Fitting a nanobody to an MpsC domain

How does a nanobody grip a surface where oily side chains lie among charged ones? Covering the oily groups is favorable, but every polar group covered along with them gives up water and needs a new partner. That is the problem at this site, a mix of helix, strand and loop on the Na+-translocating membrane potential-generating system MpsC domain-containing protein from Bacillales.

Here is the target: MTVSTSKLSQTIKKDLAYLYNRVNQEIYGTGVKKQRIETFDDRVIIFAQHKRVQALHMLSQNFHHLTISVDSALIVEFKSLFKGMIEDALHLKVRTILKDYDPVTEEACTIIYFEE

And here is the starting nanobody: EVQLVESGGGLVQPGGSLRLSCAASGFSFSESYNIHWVRRAPGKGEELVARLVSPRPLTYYADSVKGRFTISADISKNTAYLQMNSLRVEDTAVYYCARLSLRYSGGGFVLVPEHWGQGTLVTVSS

Predicted starting complex, target first:
Amino acid sequence: MTVSTSKLSQTIKKDLAYLYNRVNQEIYGTGVKKQRIETFDDRVIIFAQHKRVQALHMLSQNFHHLTISVDSALIVEFKSLFKGMIEDALHLKVRTILKDYDPVTEEACTIIYFEE
Amino acid sequence: EVQLVESGGGLVQPGGSLRLSCAASGFSFSESYNIHWVRRAPGKGEELVARLVSPRPLTYYADSVKGRFTISADISKNTAYLQMNSLRVEDTAVYYCARLSLRYSGGGFVLVPEHWGQGTLVTVSS
Repeated sequence: MTVSTSKLSQTIKKDLAYLYNRVNQEIYGTGVKKQRIETFDDRVIIFAQHKRVQALHMLSQNFHHLTISVDSALIVEFKSLFKGMIEDALHLKVRTILKDYDPVTEEACTIIYFEE
Repeated sequence: EVQLVESGGGLVQPGGSLRLSCAASGFSFSESYNIHWVRRAPGKGEELVARLVSPRPLTYYADSVKGRFTISADISKNTAYLQMNSLRVEDTAVYYCARLSLRYSGGGFVLVPEHWGQGTLVTVSS
């Protein structure tokens, strides 16, 4: 038997949005804008926009490979921290998080798969 | 092995207050806690009243109780509480303390029971 409510689901989505913003501040030094959360049968997708780390923007012409490596590392750290925050704060088991960020358009997409 | 024992129910007049307690055993709040208060009014289904989870405590309150009820925990006593103020007749119900797992299923978030207490009756009437 399960206790379910549509208002709880809305609250949990707001909690996910809050945790996402906290992680984004930690990793990128900025919050997000235009955040949207979509739910699917087996996953949740979070869309957001945020500025690239300013130092990477400044270095991009002369240190191209380095800035790409740092962008990738930031995504790895984001996924690790976000998974930990979801599991600790919401007590949801996360199977995996997929994420990408395009610094040209400032678009981010994050996909959360939960354990059944 | 895990037990949750509710207490503190009784008869109270509208506008009155009660504090429900939920004594836990078989696990320790100092590690983590996941406490829900669920109520069942006569002839009705279960309603999630309040939720408190650690270690980064996030709270939830049903709209019908916001501003009137407060969930809390005393780690040293391994006990959770529901402070109920400004009680109304429609708050009459059996109140259960529960550990519920949050799951994602079928495009939504649901709560799945792990452990329930026996319940404590709260009657609000003049």

Every structure and binding outcome we discuss is computed rather than measured. Numbering runs sequentially along each chain, without an antibody scheme, and residues belong to the nanobody unless assigned to the target. Each variant is built on the current lead, the best design so far.

Variant 1. We begin in CDR3 with Pro113Tyr, and predicted affinity is about unchanged. Proline rests against target Met1, and tyrosine does the same, so the larger ring finds no additional partner. Ser32 gains a hydrogen bond to target His91, but the starting design remains the current lead.

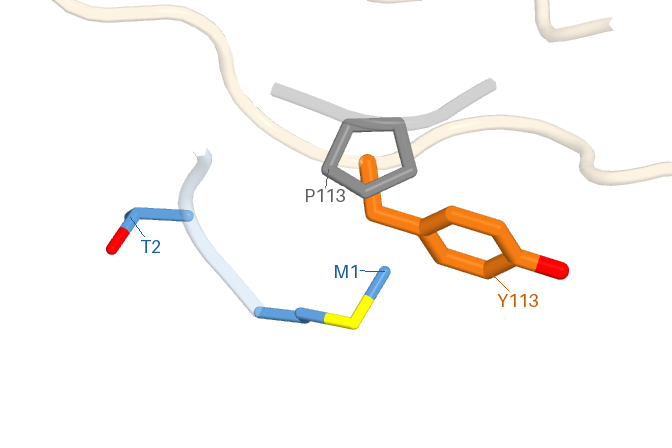
Pro113Tyr beside target Met1 and Thr2, with the old side chain gray, the new one orange and target residues blue. The close-ups each come from a single predicted structure, whose polar contacts are dashed; the description keeps to bonds found in a majority of the models.

Variant 2. Tyr104Val and Phe109Tyr, both in CDR3, together rank far worse. In the current lead, Tyr104 lies against target Thr39, Phe40, Asp42, Arg43, Val44 and Phe114, and hydrogen-bonds to the target backbone at Phe40 and Arg43. Phe109 meets a hydrophobic patch of target Ile12, Leu16, Leu92 and Phe114. The variant cannot be placed reliably, and we cannot divide the blame.

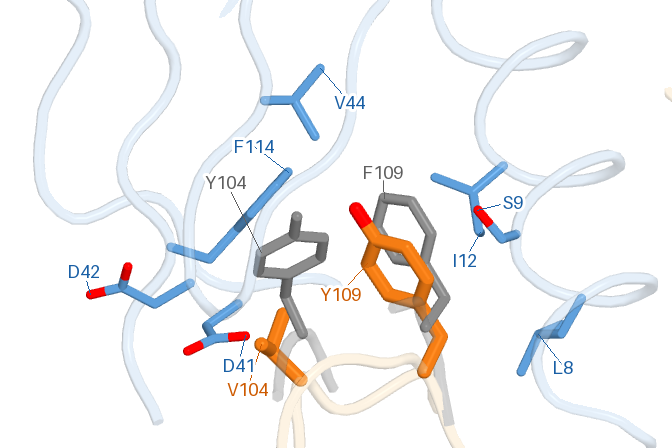
Tyr104Val and Phe109Tyr with target Ile12, Val44 and Phe114.

Variant 3. Tyr104Arg alone is predicted to bind far worse. No dependable complex emerges. Presumably a flexible, charged chain cannot reproduce the flat ring and hydroxyl that tyrosine presents to the target's strands, even with acidic residues nearby.

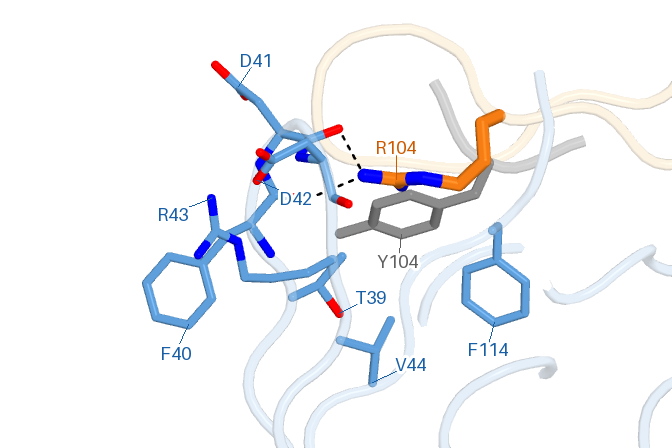
Tyr104Arg with target Thr39 through Val44 and Phe114.

Variant 4. Pairing Leu102Met with Pro113Trp in CDR3 is expected to reduce affinity sharply. Leu102 ordinarily touches target Ile12 and Leu92, while Pro113 touches target Met1. The longer methionine or bulkier tryptophan may crowd the loop, but the model is too uncertain to show either.

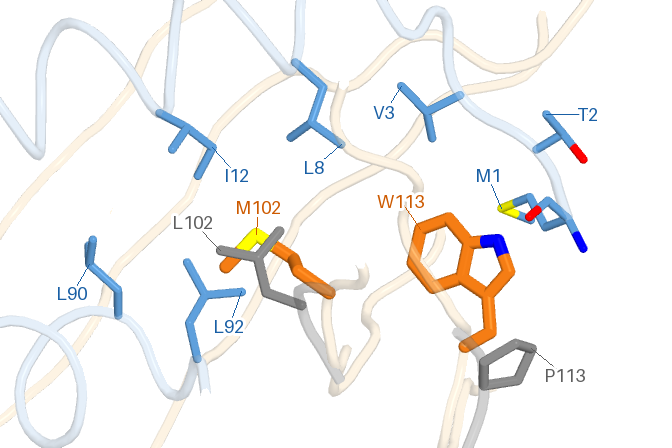
Leu102Met and Pro113Trp with target Met1, Ile12 and Leu92.

Variant 5. With Gly107Asn, also in CDR3, predicted affinity is much lower. The glycine backbone hydrogen-bonds to target Thr39 and Asp41, whereas the variant has no trustworthy placement. Glycine allows close approaches and unusual backbone angles, and the loop probably needs one or both here.

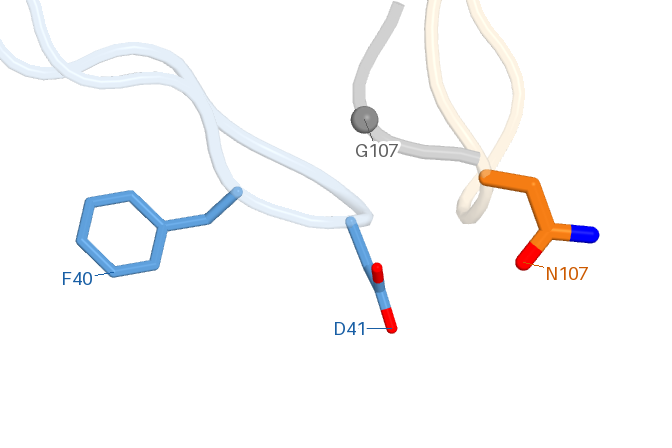
Gly107Asn laid onto the earlier design's pose, beside target Phe40 and Asp41.

Variant 6. Leu102Val with Pro113His ranks about the same. Valine keeps target Ile12 and trades target Leu92 for Leu8, while histidine finds no lasting partner. Among other shifts, Arg51 gains a salt bridge to target Asp15 and Asp63 loses one to target Lys7. These exchanges may cancel, and we keep neither mutation.

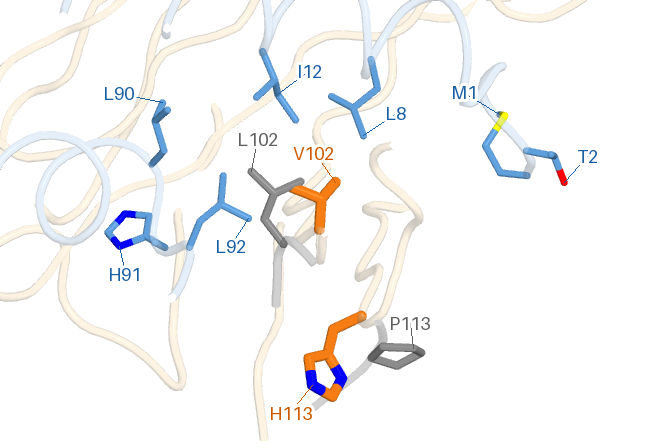
Leu102Val and Pro113His with target Met1, Leu8, Ile12 and Leu92.

Variant 7. Combining Tyr104Arg with Leu111Gln in CDR3 is expected to hurt greatly. Leu111 normally covers target Val3 and Leu8, nonpolar company for a glutamine, and the variant yields no reliable complex. Because Tyr104Arg is already so costly alone, we learn little about position 111.

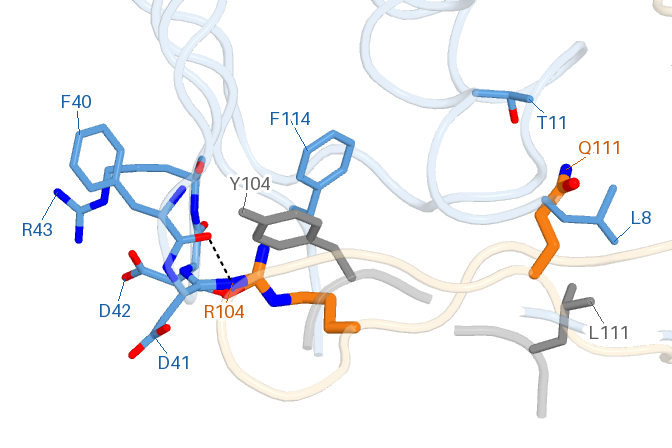
Tyr104Arg and Leu111Gln with target Leu8, Phe40 and Phe114.

Variant 8. Val53Tyr in CDR2 and Leu111Trp in CDR3 give a design predicted to bind far worse. The original side chains sit against target His91 and against target Val3 and Leu8, respectively. Either aromatic replacement might be too large, though without a credible pose that remains a guess.

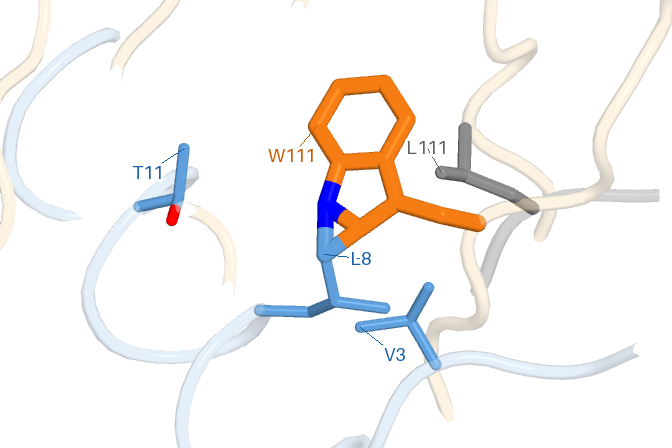
Leu111Trp with target Val3, Leu8 and Thr11.

Variant 9. Arg56Pro, in CDR2, is predicted to bind far better. Arginine holds its positive charge close to target Arg22, whereas proline nestles against that residue and target Leu19. The likely benefit is relief of repulsion together with a compact nonpolar fit against the helix. Although Leu48 loses contact with target Leu8, this variant becomes the current lead.

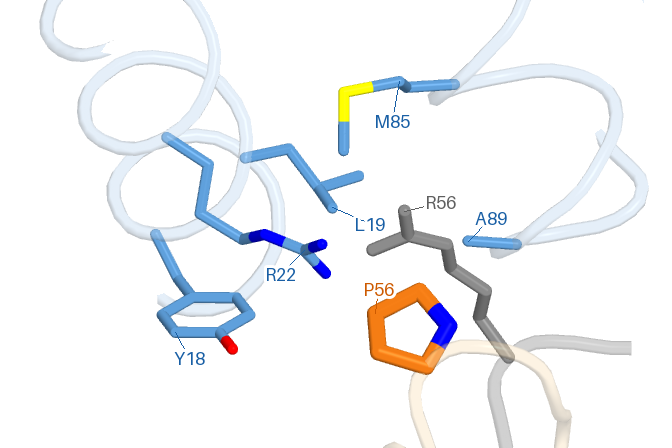
Arg56Pro with target Tyr18, Leu19 and Arg22.

Variant 10. On that background, Tyr104His ranks far worse. Histidine keeps the hydrogen bond to the backbone of target Phe40 and still touches target Asp42, Arg43 and Phe114. It loses the bond to target Arg43 and the packing against target Thr39, Phe40 and Val44. A smaller aromatic ring apparently cannot span this site.

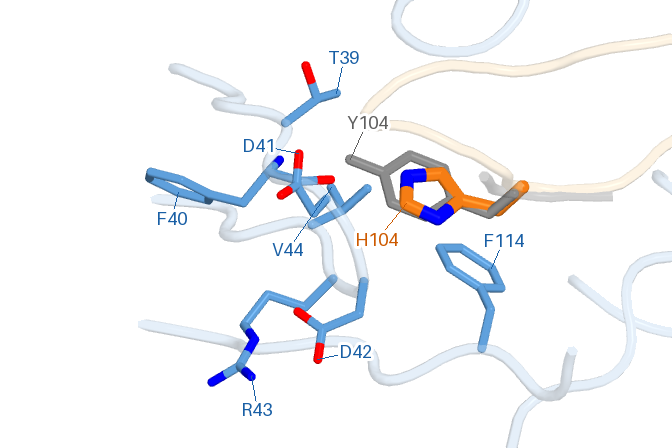
Tyr104His with target Thr39 through Val44 and Phe114.

Variant 11. Tyr104Arg now comes with Pro56 in place, and predicted affinity is far lower. Tyrosine's packing and hydrogen bonds give way to a complex that cannot be modelled with confidence. The improvement in CDR2 does not seem able to compensate.

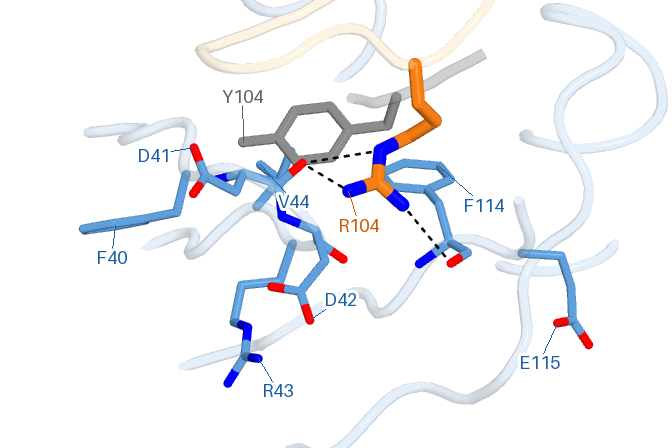
Tyr104Arg with target Phe40 through Val44, Phe114 and Glu115.

Variant 12. Phe109Thr is expected to reduce affinity greatly. Threonine adds hydrogen bonds to target Thr5 and Ser9 and still touches target Ile12, but no longer reaches target Leu16, Leu92 or Phe114. The extra polar contacts appear to be poor payment for leaving that hydrophobic patch unfilled.

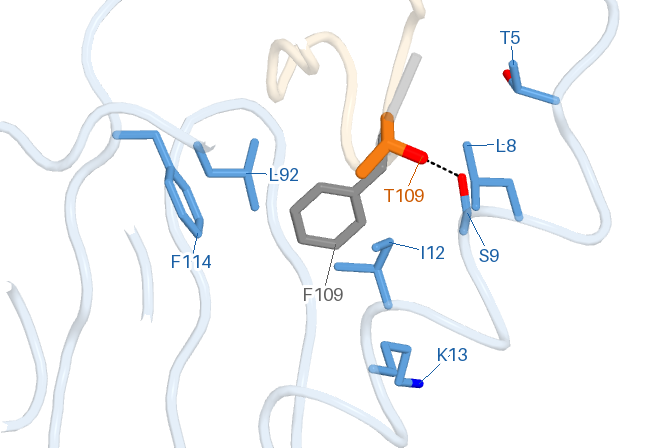
Phe109Thr with target Thr5, Ser9, Ile12, Leu92 and Phe114.

Variant 13. Ser54Thr in CDR2 together with Phe109Leu ranks far worse. Position 54 only grazes the target before and after. Leu109 retains target Ser9 and Ile12 but misses the rest of the patch, and Tyr104 loses its hold on target Thr39 and Phe40. This suggests that position 109 needs reach as well as hydrophobicity, though Ser54Thr may contribute.

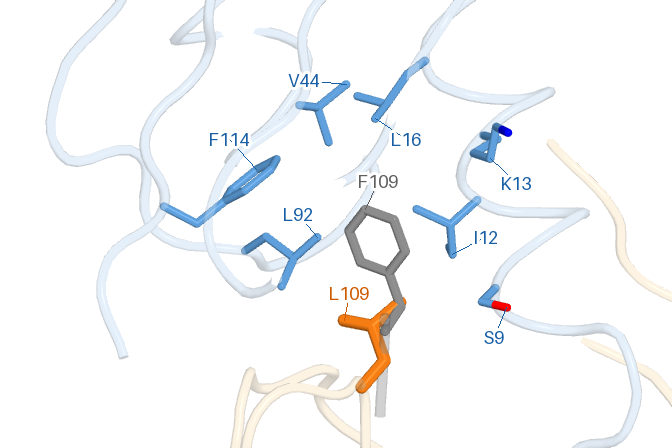
Phe109Leu with target Ser9, Ile12, Leu16, Leu92 and Phe114.

Variant 14. Leu100Asp, near the start of CDR3, is predicted to bind worse. Leucine leans on target Met1, while aspartate merely brushes target His91. Neighboring contacts shift, with Tyr33 and Val53 releasing that histidine and Leu102 gaining a backbone hydrogen bond to it. Trading nonpolar packing for a charge plausibly explains the cost.

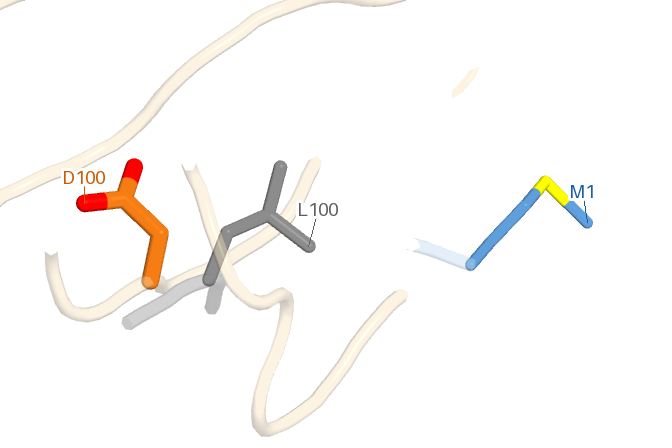
Leu100Asp with target Met1.

Variant 15. One position along, Ser101Arg is expected to enhance affinity. Serine has no consistent contact, and arginine only skims target His91, so direct contacts explain little. The effect may be indirect: Ser32 gains a hydrogen bond to the backbone of target Asp88, and framework residues Val38 and Trp116 settle against target Val3. Arg101 joins Pro56 in the current lead.

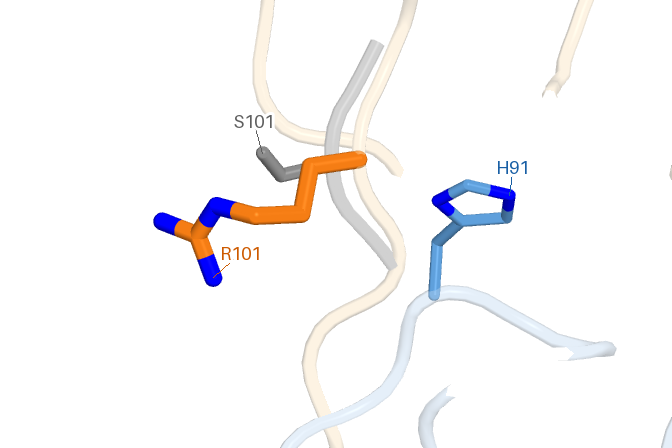
Ser101Arg with target His91.

Variant 16. With Asn34Phe in CDR1 and Gly108Asp in CDR3, predicted affinity is higher. Position 34 lies against target His91 in both designs, and position 108 stays at the fringe of target Ser9. Phenylalanine may offer the histidine a broader face, but neither mutation is tested alone. The contacts leave the gain unexplained, since hydrogen bonds to target Leu90 and Thr39 actually disappear. We carry both mutations forward.

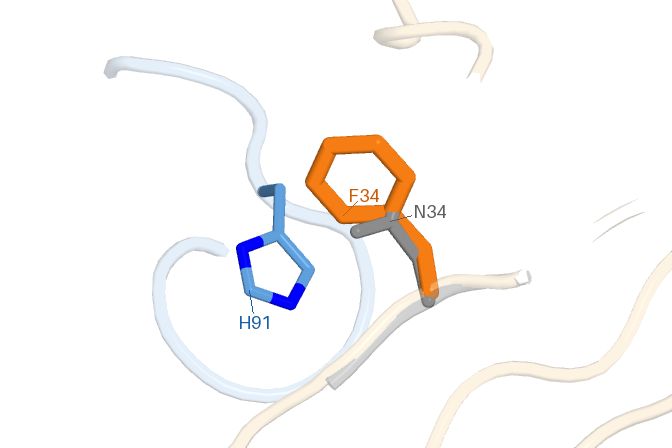
Asn34Phe with target His91.

Variant 17. Phe34Tyr plus Tyr104Pro is expected to hurt badly. Tyr34 preserves the contact with target His91, but Pro104 touches only target Phe114 and makes neither of tyrosine's hydrogen bonds. Phe109 also loses target Leu16. Position 104 is the likelier cause, given the single mutations we have seen there.

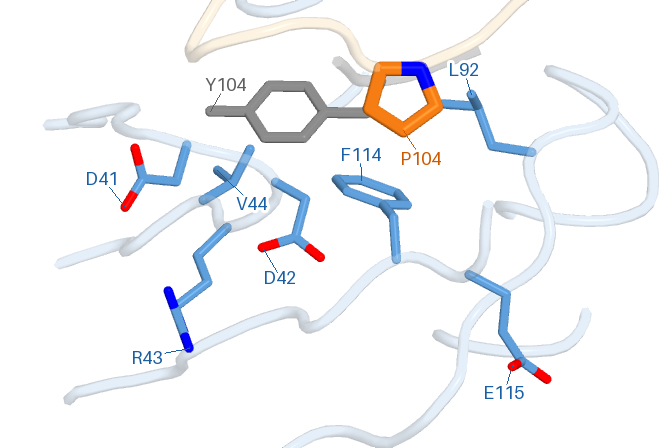
Tyr104Pro with target Asp41 through Val44 and Phe114.

Variant 18. Pro55Asn in CDR2, combined with Tyr104Arg, ranks far worse. Position 55 is marginal to the interface either way. Arg104 hydrogen-bonds to the backbone of target Asp41 and touches target Asp42 and Phe114, a much smaller footprint than tyrosine's. Glu46 and Leu48 also lose their backbone pairing with target Ser4. The arginine is probably enough to account for the drop.

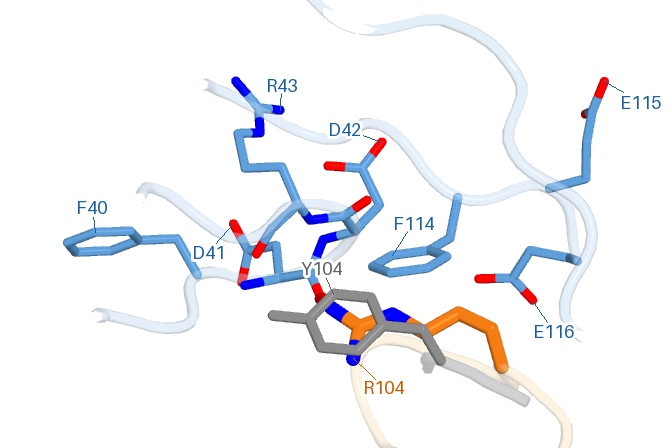
Tyr104Arg with target Phe40 through Arg43 and Phe114.

The best design overall is therefore variant 16, carrying Asn34Phe, Arg56Pro, Ser101Arg and Gly108Asp. It is predicted to bind far better than the start, and its interface is modelled with confidence.

Its sequence is: EVQLVESGGGLVQPGGSLRLSCAASGFSFSESYFIHWVRRAPGKGEELVARLVSPPPLTYYADSVKGRFTISADISKNTAYLQMNSLRVEDTAVYYCARLRLRYSGGDFVLVPEHWGQGTLVTVSS

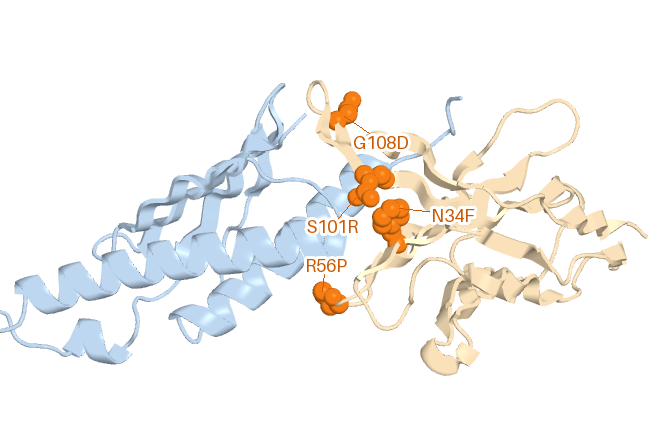
The final complex, with the target pale blue, the nanobody pale orange and side chains that differ from the start as orange spheres.

So what does this target want? Above all, the predictions favor two aromatic anchors in CDR3. Tyrosine at 104 combines broad packing with hydrogen bonds to the target backbone, and phenylalanine at 109 fills the patch formed by target Ile12, Leu16, Leu92 and Phe114. Between them, glycine at 107 pairs with the backbone of target Asp41. Nonpolar residues at 100, 102 and 111 appear to support this loop, although only 100 is tested alone, and position 113 tolerates some variation.

Around that core, the predictions favor a compact, uncharged proline at 56 facing target Tyr18, Leu19 and Arg22. They also favor Arg101 and the pair Phe34 and Asp108, for less evident reasons, while the framework holds the target's N-terminal segment. They argue against a positive charge beside target Arg22, an aspartate at 100, adding a side chain at 107, and any replacement that shrinks the footprint of either aromatic anchor, even if it brings a new hydrogen bond.